# Side-chain substitutions in a minibinder for toxin HicA

HicA, here from Coriobacteriia, is the toxin of a bacterial toxin–antitoxin system. The site of interest runs from a loop carrying T22, N23 and H24, across a strand surface formed by H26, F33 and Q35, to a helix bearing R49, R52 and Q53. A 92-residue minibinder faces it with helices 1 and 4.

Target sequence: MVKRREVIDCLRRAGLHPTGGTNHEHWTDGTHFTQVPRHREISNQLFARIKRQAGITDETRDDEHVLHG

Starting binder sequence: SKAEKRKMIRQPAKVALELAKGEREFPVTREVIKAVEGGTLTIRVAKILIKKTKAAIKSAKKAGKPQETIDELEAILDLLELILKLKIELAN

Backbone model:
Amino acid sequence: MVKRREVIDCLRRAGLHPTGGTNHEHWTDGTHFTQVPRHREISNQLFARIKRQAGITDETRDDEHVLHG
Amino acid sequence: SKAEKRKMIRQPAKVALELAKGEREFPVTREVIKAVEGGTLTIRVAKILIKKTKAAIKSAKKAGKPQETIDELEAILDLLELILKLKIELAN
Repeated sequence: MVKRREVIDCLRRAGLHPTGGTNHEHWTDGTHFTQVPRHREISNQLFARIKRQAGITDETRDDEHVLHG
Repeated sequence: SKAEKRKMIRQPAKVALELAKGEREFPVTREVIKAVEGGTLTIRVAKILIKKTKAAIKSAKKAGKPQETIDELEAILDLLELILKLKIELAN
């Protein structure tokens, strides 16, 4: 499980913004689209789906994955 | 612009299709699959599916279905409502 805030921070760093939704909050950058549940905690499986829908990939992400010994 | 709004419909429709495929036990989600895959998700069809999805949510809650199921149906409802709004804006 991850906190909803961590999911939101991830989306904002990727350039997405909230754009409505009643039961779930909708997020977009004009090209990608995803929904974030309003629950405090979000499963790792759902977080992975949100990232895929948002166009977030590991190749442009934090240095830890690129800094191999 | 109208080209941007047409693009903005494609992603919610794709997400709705993906979610509906995960909840095939409901007649309404099978109708969503058919409409999206068949390219027949018109304003009229979207209005019908919204009503049917609201009814399915109400029935699923009464039947004590898992929260995950309710969440997915509500996600589909939100997407259908967004798609309807965008299609109406395109028509005006």

All structures and outcomes here are computed predictions, with no experimental confirmation. Each variant is compared with the baseline, the best design up to that point.

## E to D at position 74

Changing E to D at position 74, in binder helix 4, is expected to hurt. Both side chains lie against target N23, but the binder's D71 stops packing on target H24 and its D78 on target T22. Although binder Q11 gains a hydrogen bond to the target's G30 backbone, the shorter acid seems to support the loop contacts less well.

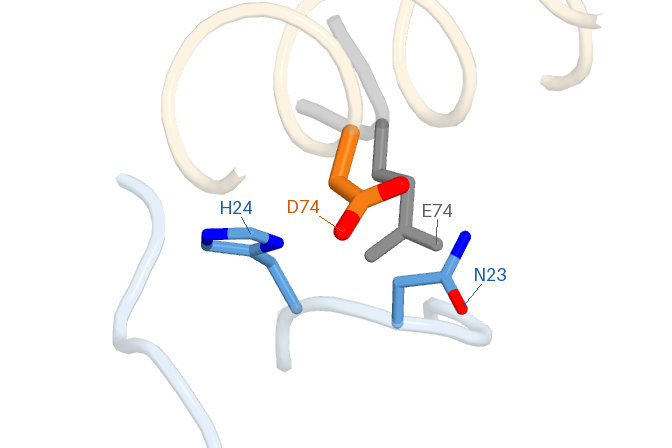
E to D at binder position 74 near target N23 and H24, with the old side chain gray, the new one orange and target residues blue. The close-ups each come from a single predicted structure, whose polar contacts are dashed; the text goes by what most predictions agree on, which may be fewer bonds.

## L to F at position 19

With L to F at position 19, in helix 1, the variant is expected to be a weaker binder. The leucine only grazes target Q35 and R49, whereas the ring rests against R49. Meanwhile binder A75 loses its packing on target H24, so the added bulk may shift the fit of helix 4.

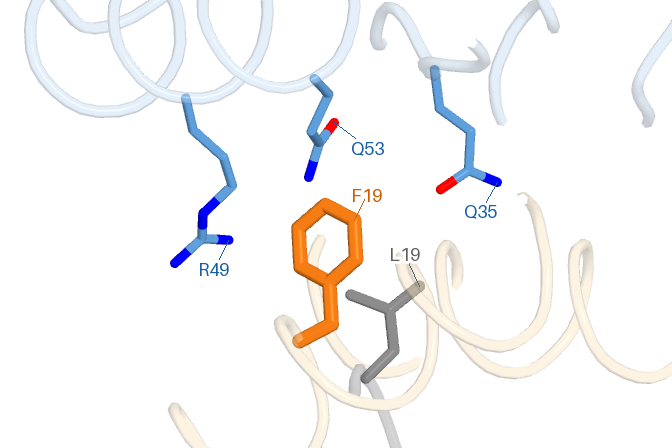
L to F at binder position 19, with target Q35, R49 and Q53.

## A to P at position 75

A to P at position 75, in helix 4, is expected to hurt badly. The alanine sits against target H24 and hydrogen-bonds through its backbone to target Q35, while the proline variant has no reliable placement on HicA. Proline lacks the amide hydrogen that a helix uses, and its ring may also crowd this close approach.

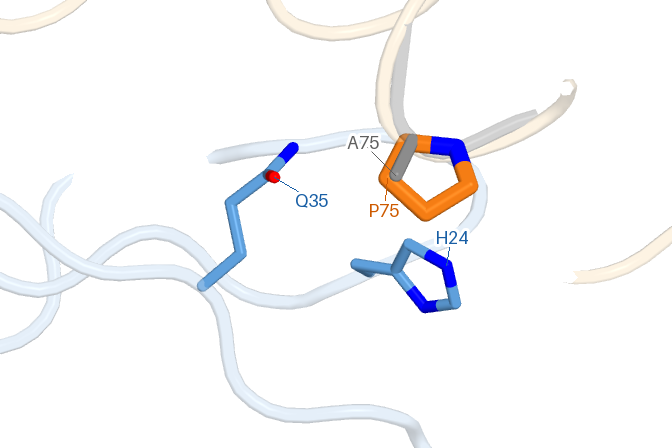
A to P at binder position 75, overlaid on the earlier design's pose, with target H24 and Q35.

## V to L at position 15

A weaker binder is expected from V to L at position 15. This helix 1 side chain keeps its contact with target Q53 and now reaches F33 and Q35 too. Across the interface, however, binder D71 and D78 lose their packing on target H24 and T22, respectively. The larger side chain may gain its contacts at the loop's expense.

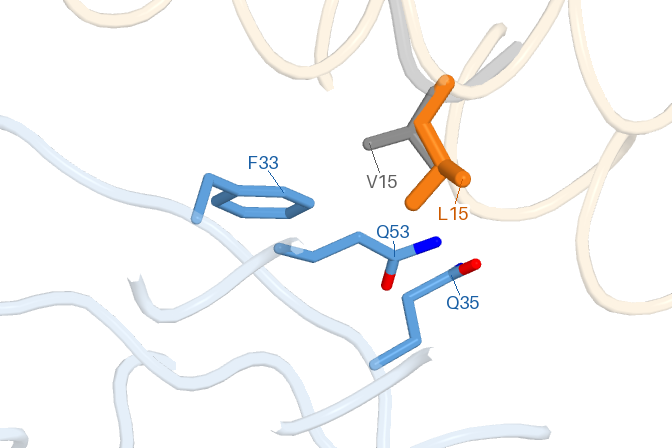
V to L at binder position 15, with target F33, Q35 and Q53.

## D to E at position 78

Substituting D to E at position 78, in helix 4, is expected to hurt. The aspartate packs on target T22 and N23 and hydrogen-bonds to the N23 side chain and the backbone of N23 and H24. Glutamate keeps those backbone bonds, trades the N23 side-chain bond for bonds to T22, and also packs on H24.

Nearby, binder D71 loses its packing on target H24, and binder E74 on N23. The longer acid probably holds the loop in a position less suited to these neighbors.

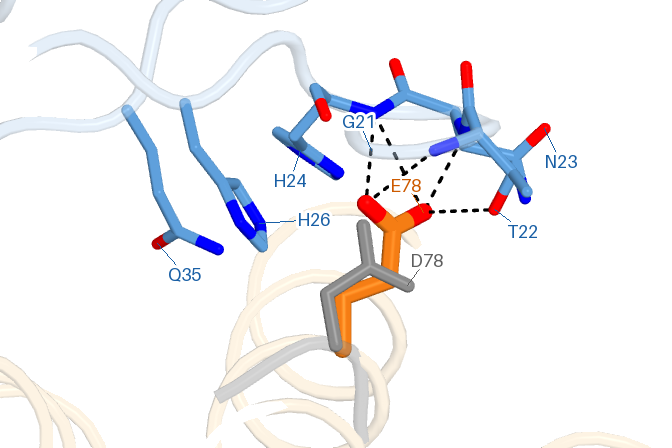
D to E at binder position 78, with target G21, T22, N23, H24, H26 and Q35.

## L to M at position 79

The variant with L to M at position 79 is expected to be a weaker binder. From helix 4, methionine covers target F33 and Q35 as leucine does, and extends to H26. Binder E74 gains packing on target H24, and binder D78 a hydrogen bond to H26, but the binder's P12 leaves target F33 and its A75 leaves H24. Leucine's branched, less flexible shape may suit this surface better.

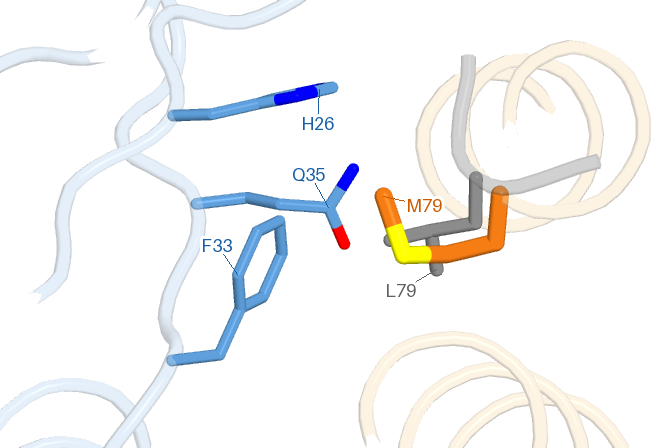
L to M at binder position 79, with target H26, F33 and Q35.

## L to Q at position 82

L to Q at position 82, further along helix 4, is expected to give a much weaker binder. Leucine rests on the rings of target H26 and F33; with glutamine, the model finds no convincing complex. A polar amide is probably a poor cover for these rings, since it gives up water without an obvious partner in return.

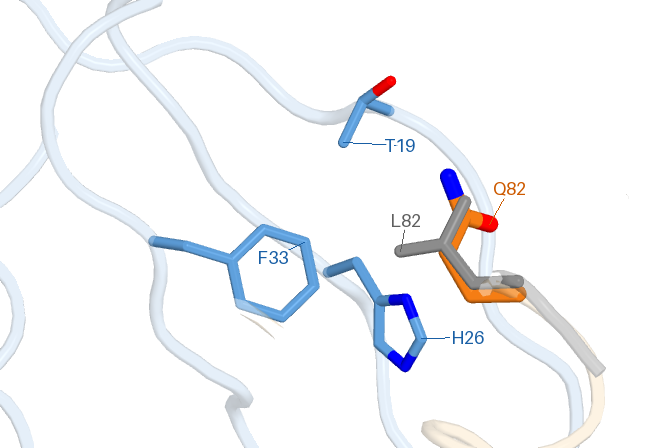
L to Q at binder position 82, with target T19, H26 and F33.

## E to Q at position 18

Exchanging E to Q at position 18, in helix 1, is expected to hurt. Glutamate forms a salt bridge with target R52 and a hydrogen bond with Q53, whereas glutamine merely brushes Q53. Because the two side chains are almost the same size, the missing negative charge is the likely cause.

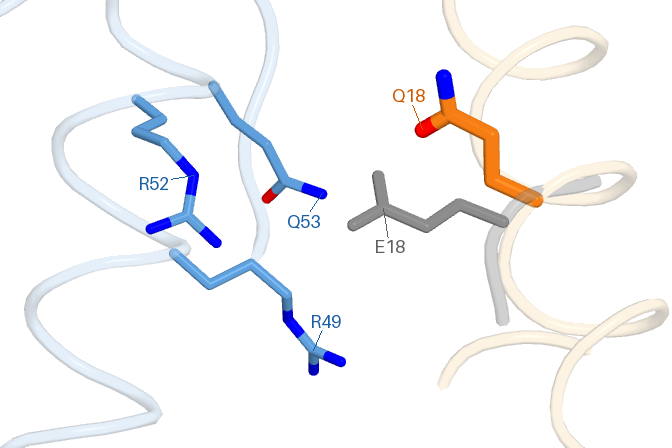
E to Q at binder position 18, with target R49, R52 and Q53.

## A to E at position 75

A far weaker binder is expected from A to E at position 75. No dependable binding arrangement emerges to replace the alanine's contacts with target H24 and Q35. Glutamate is compatible with a helix, so the likelier difficulty is fitting a long, charged group where the binder's backbone comes so near the target.

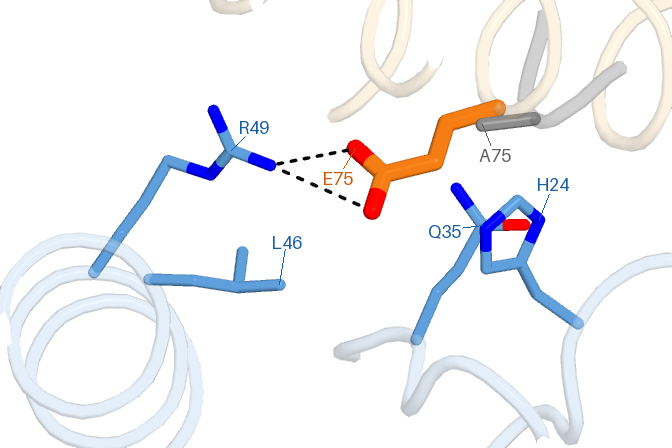
A to E at binder position 75, with target H24, Q35, L46 and R49.

## E to I at position 18

E to I at position 18 is expected to hurt severely. Isoleucine can offer neither the salt bridge to target R52 nor the hydrogen bond to Q53, and the binder's placement becomes uncertain. Glutamine at least remains polar, which may explain its smaller cost beside these target residues.

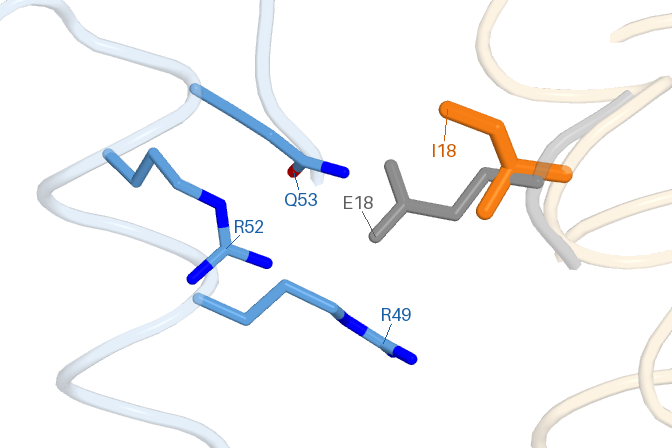
E to I at binder position 18, with target R49, R52 and Q53.

## E to S at position 74

With E to S at position 74, a weaker binder is expected. Serine still touches target N23, and binder V15 gains contact with target F33. However, binder D71 loses both its packing and its backbone hydrogen bond with target H24, and binder D78 its packing on T22. Aspartate causes similar losses while keeping the charge, suggesting that glutamate's length matters.

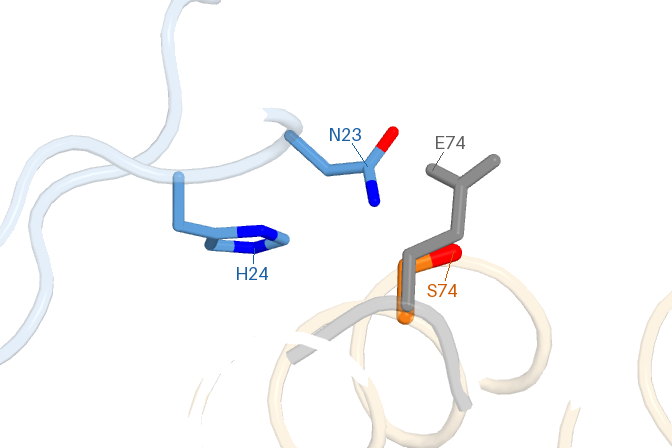
E to S at binder position 74, with target N23 and H24.

## A to M at position 75

The substitution A to M at position 75 is expected to hurt greatly. Where alanine fits against target H24 and Q35, methionine leaves the complex without a trustworthy arrangement. It is uncharged and comfortable in helices, yet fares like proline and glutamate, which points to size as their shared problem.

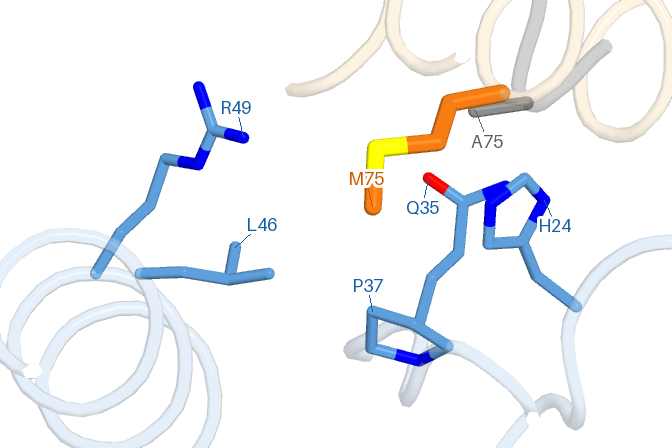
A to M at binder position 75, with target H24, Q35, P37, L46 and R49.

## Q to L at position 11

Q to L at position 11, in helix 1, is expected to give a much stronger binder. Glutamine lies against target F33, while leucine packs on both F33 and T31, and binder V15 now meets F33 as well. A nonpolar side chain probably shields this exposed aromatic ring at less cost than an amide does. This variant becomes the baseline.

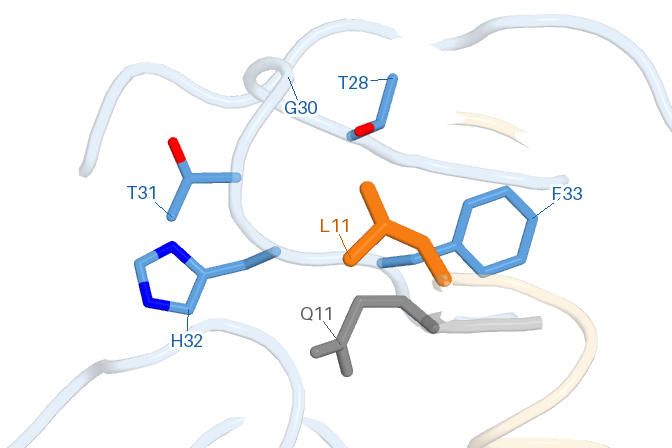
Q to L at binder position 11, with target T28, G30, T31, H32 and F33.

## K to A at position 62

K to A at position 62 is expected to make little difference to binding. Neither side chain at this helix 3 position has a lasting contact with HicA. Binder D71 loses its packing on target H24, so that loss alone need not be costly. The baseline keeps its lysine.

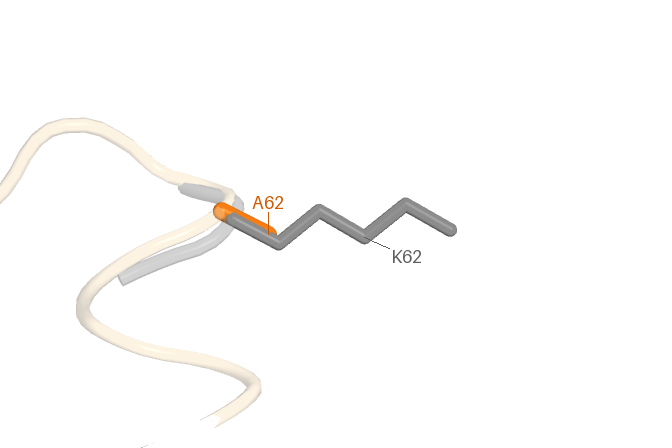
K to A at binder position 62, with no target residue near enough to be drawn.

## E to D at position 72

Changing E to D at position 72, in helix 4, is expected to give a weaker binder. Either acid forms a salt bridge with target R49, and binder E18 even gains a hydrogen bond to target Q53 relative to the current baseline. The contacts do not explain this outcome.

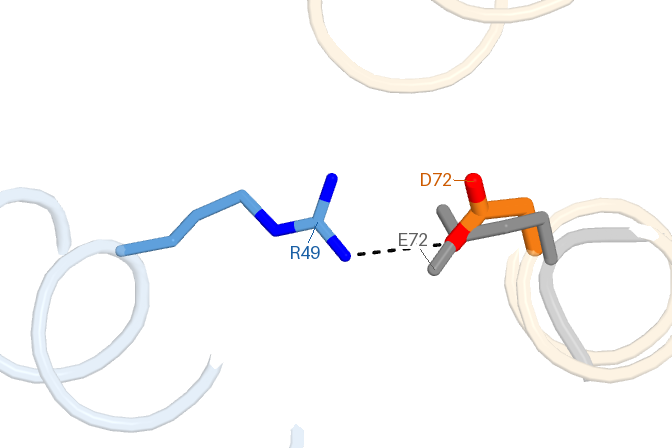
E to D at binder position 72, with target R49.

## L to A at position 79

L to A at position 79 is expected to hurt. Alanine no longer reaches target F33 and only skims Q35, probably leaving a gap over the strand. Binder V15 gains packing on target Q53, and binder A75 a backbone hydrogen bond to H24, apparently without making up for it. Together with methionine, this suggests that both size and shape count here.

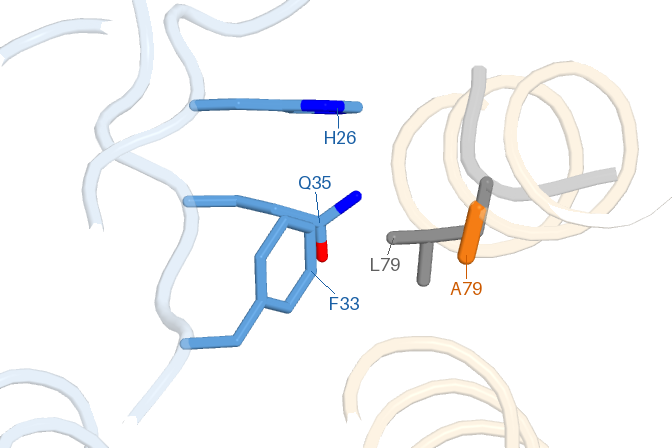
L to A at binder position 79, with target H26, F33 and Q35.

## A to G at position 75

A stronger binder is expected from A to G at position 75. Glycine gives up the packing on target H24 but keeps the backbone hydrogen bond to Q35. Binder V15 gains packing and E18 a hydrogen bond with target Q53, while binder Q67 reaches target H39.

Glycine usually destabilizes a helix, but here removing the methyl group may let the surfaces settle closer, consistent with the cost of every larger residue tried. This variant becomes the baseline.

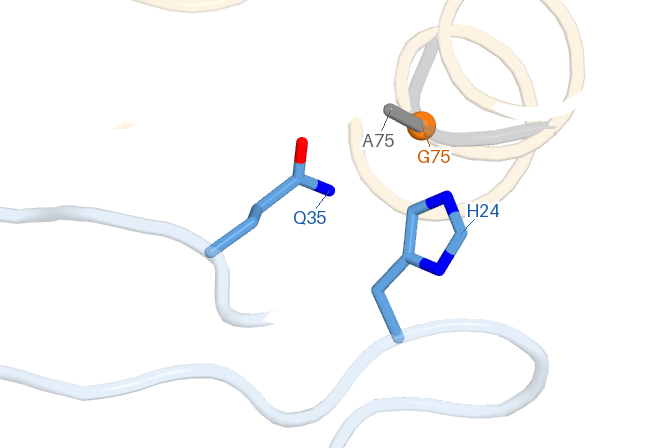
A to G at binder position 75, with target H24 and Q35.

## The final design

The best design overall carries Q to L at position 11 and A to G at position 75. It is expected to be a much stronger binder than the starting design, and its interface is predicted with confidence.

Final binder sequence: SKAEKRKMIRLPAKVALELAKGEREFPVTREVIKAVEGGTLTIRVAKILIKKTKAAIKSAKKAGKPQETIDELEGILDLLELILKLKIELAN

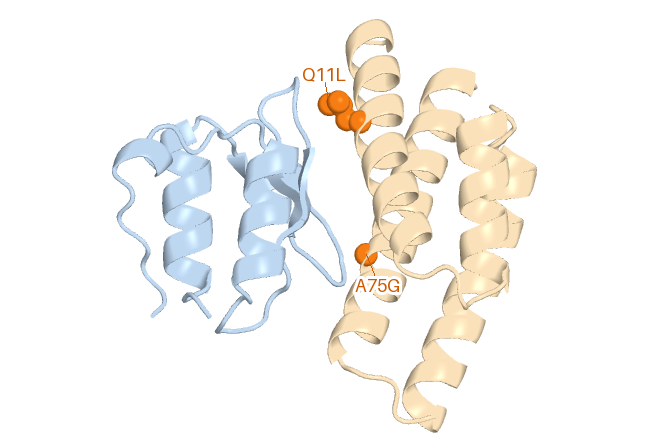
The whole final complex, with the target pale blue, the binder pale orange and side chains that differ from the start as orange spheres.

## What HicA asks of a binder

The predictions favor a nonpolar cover over target F33, supplied by binder L11, P12, V15, L79 and L82. Leucine is preferred to glutamine at both 11 and 82, and to methionine or alanine at 79. Extra bulk at 15 or 19 is best avoided, even though it adds local contacts.

At position 75, where the binder's backbone bonds to target Q35, the predictions favor the smallest residue. Glycine is preferred to alanine, and proline, glutamate and methionine are strongly disfavored.

Around this core, the favored side chains are acids of particular lengths. Binder D78 and E74 meet the target's T22–H24 loop, D71 meets H24 and H39, and E72 and E18 pair with R49 and R52, respectively. The changes to avoid are lengthening 78, shortening 72 or 74, and removing the charge at 18, especially in favor of a nonpolar side chain.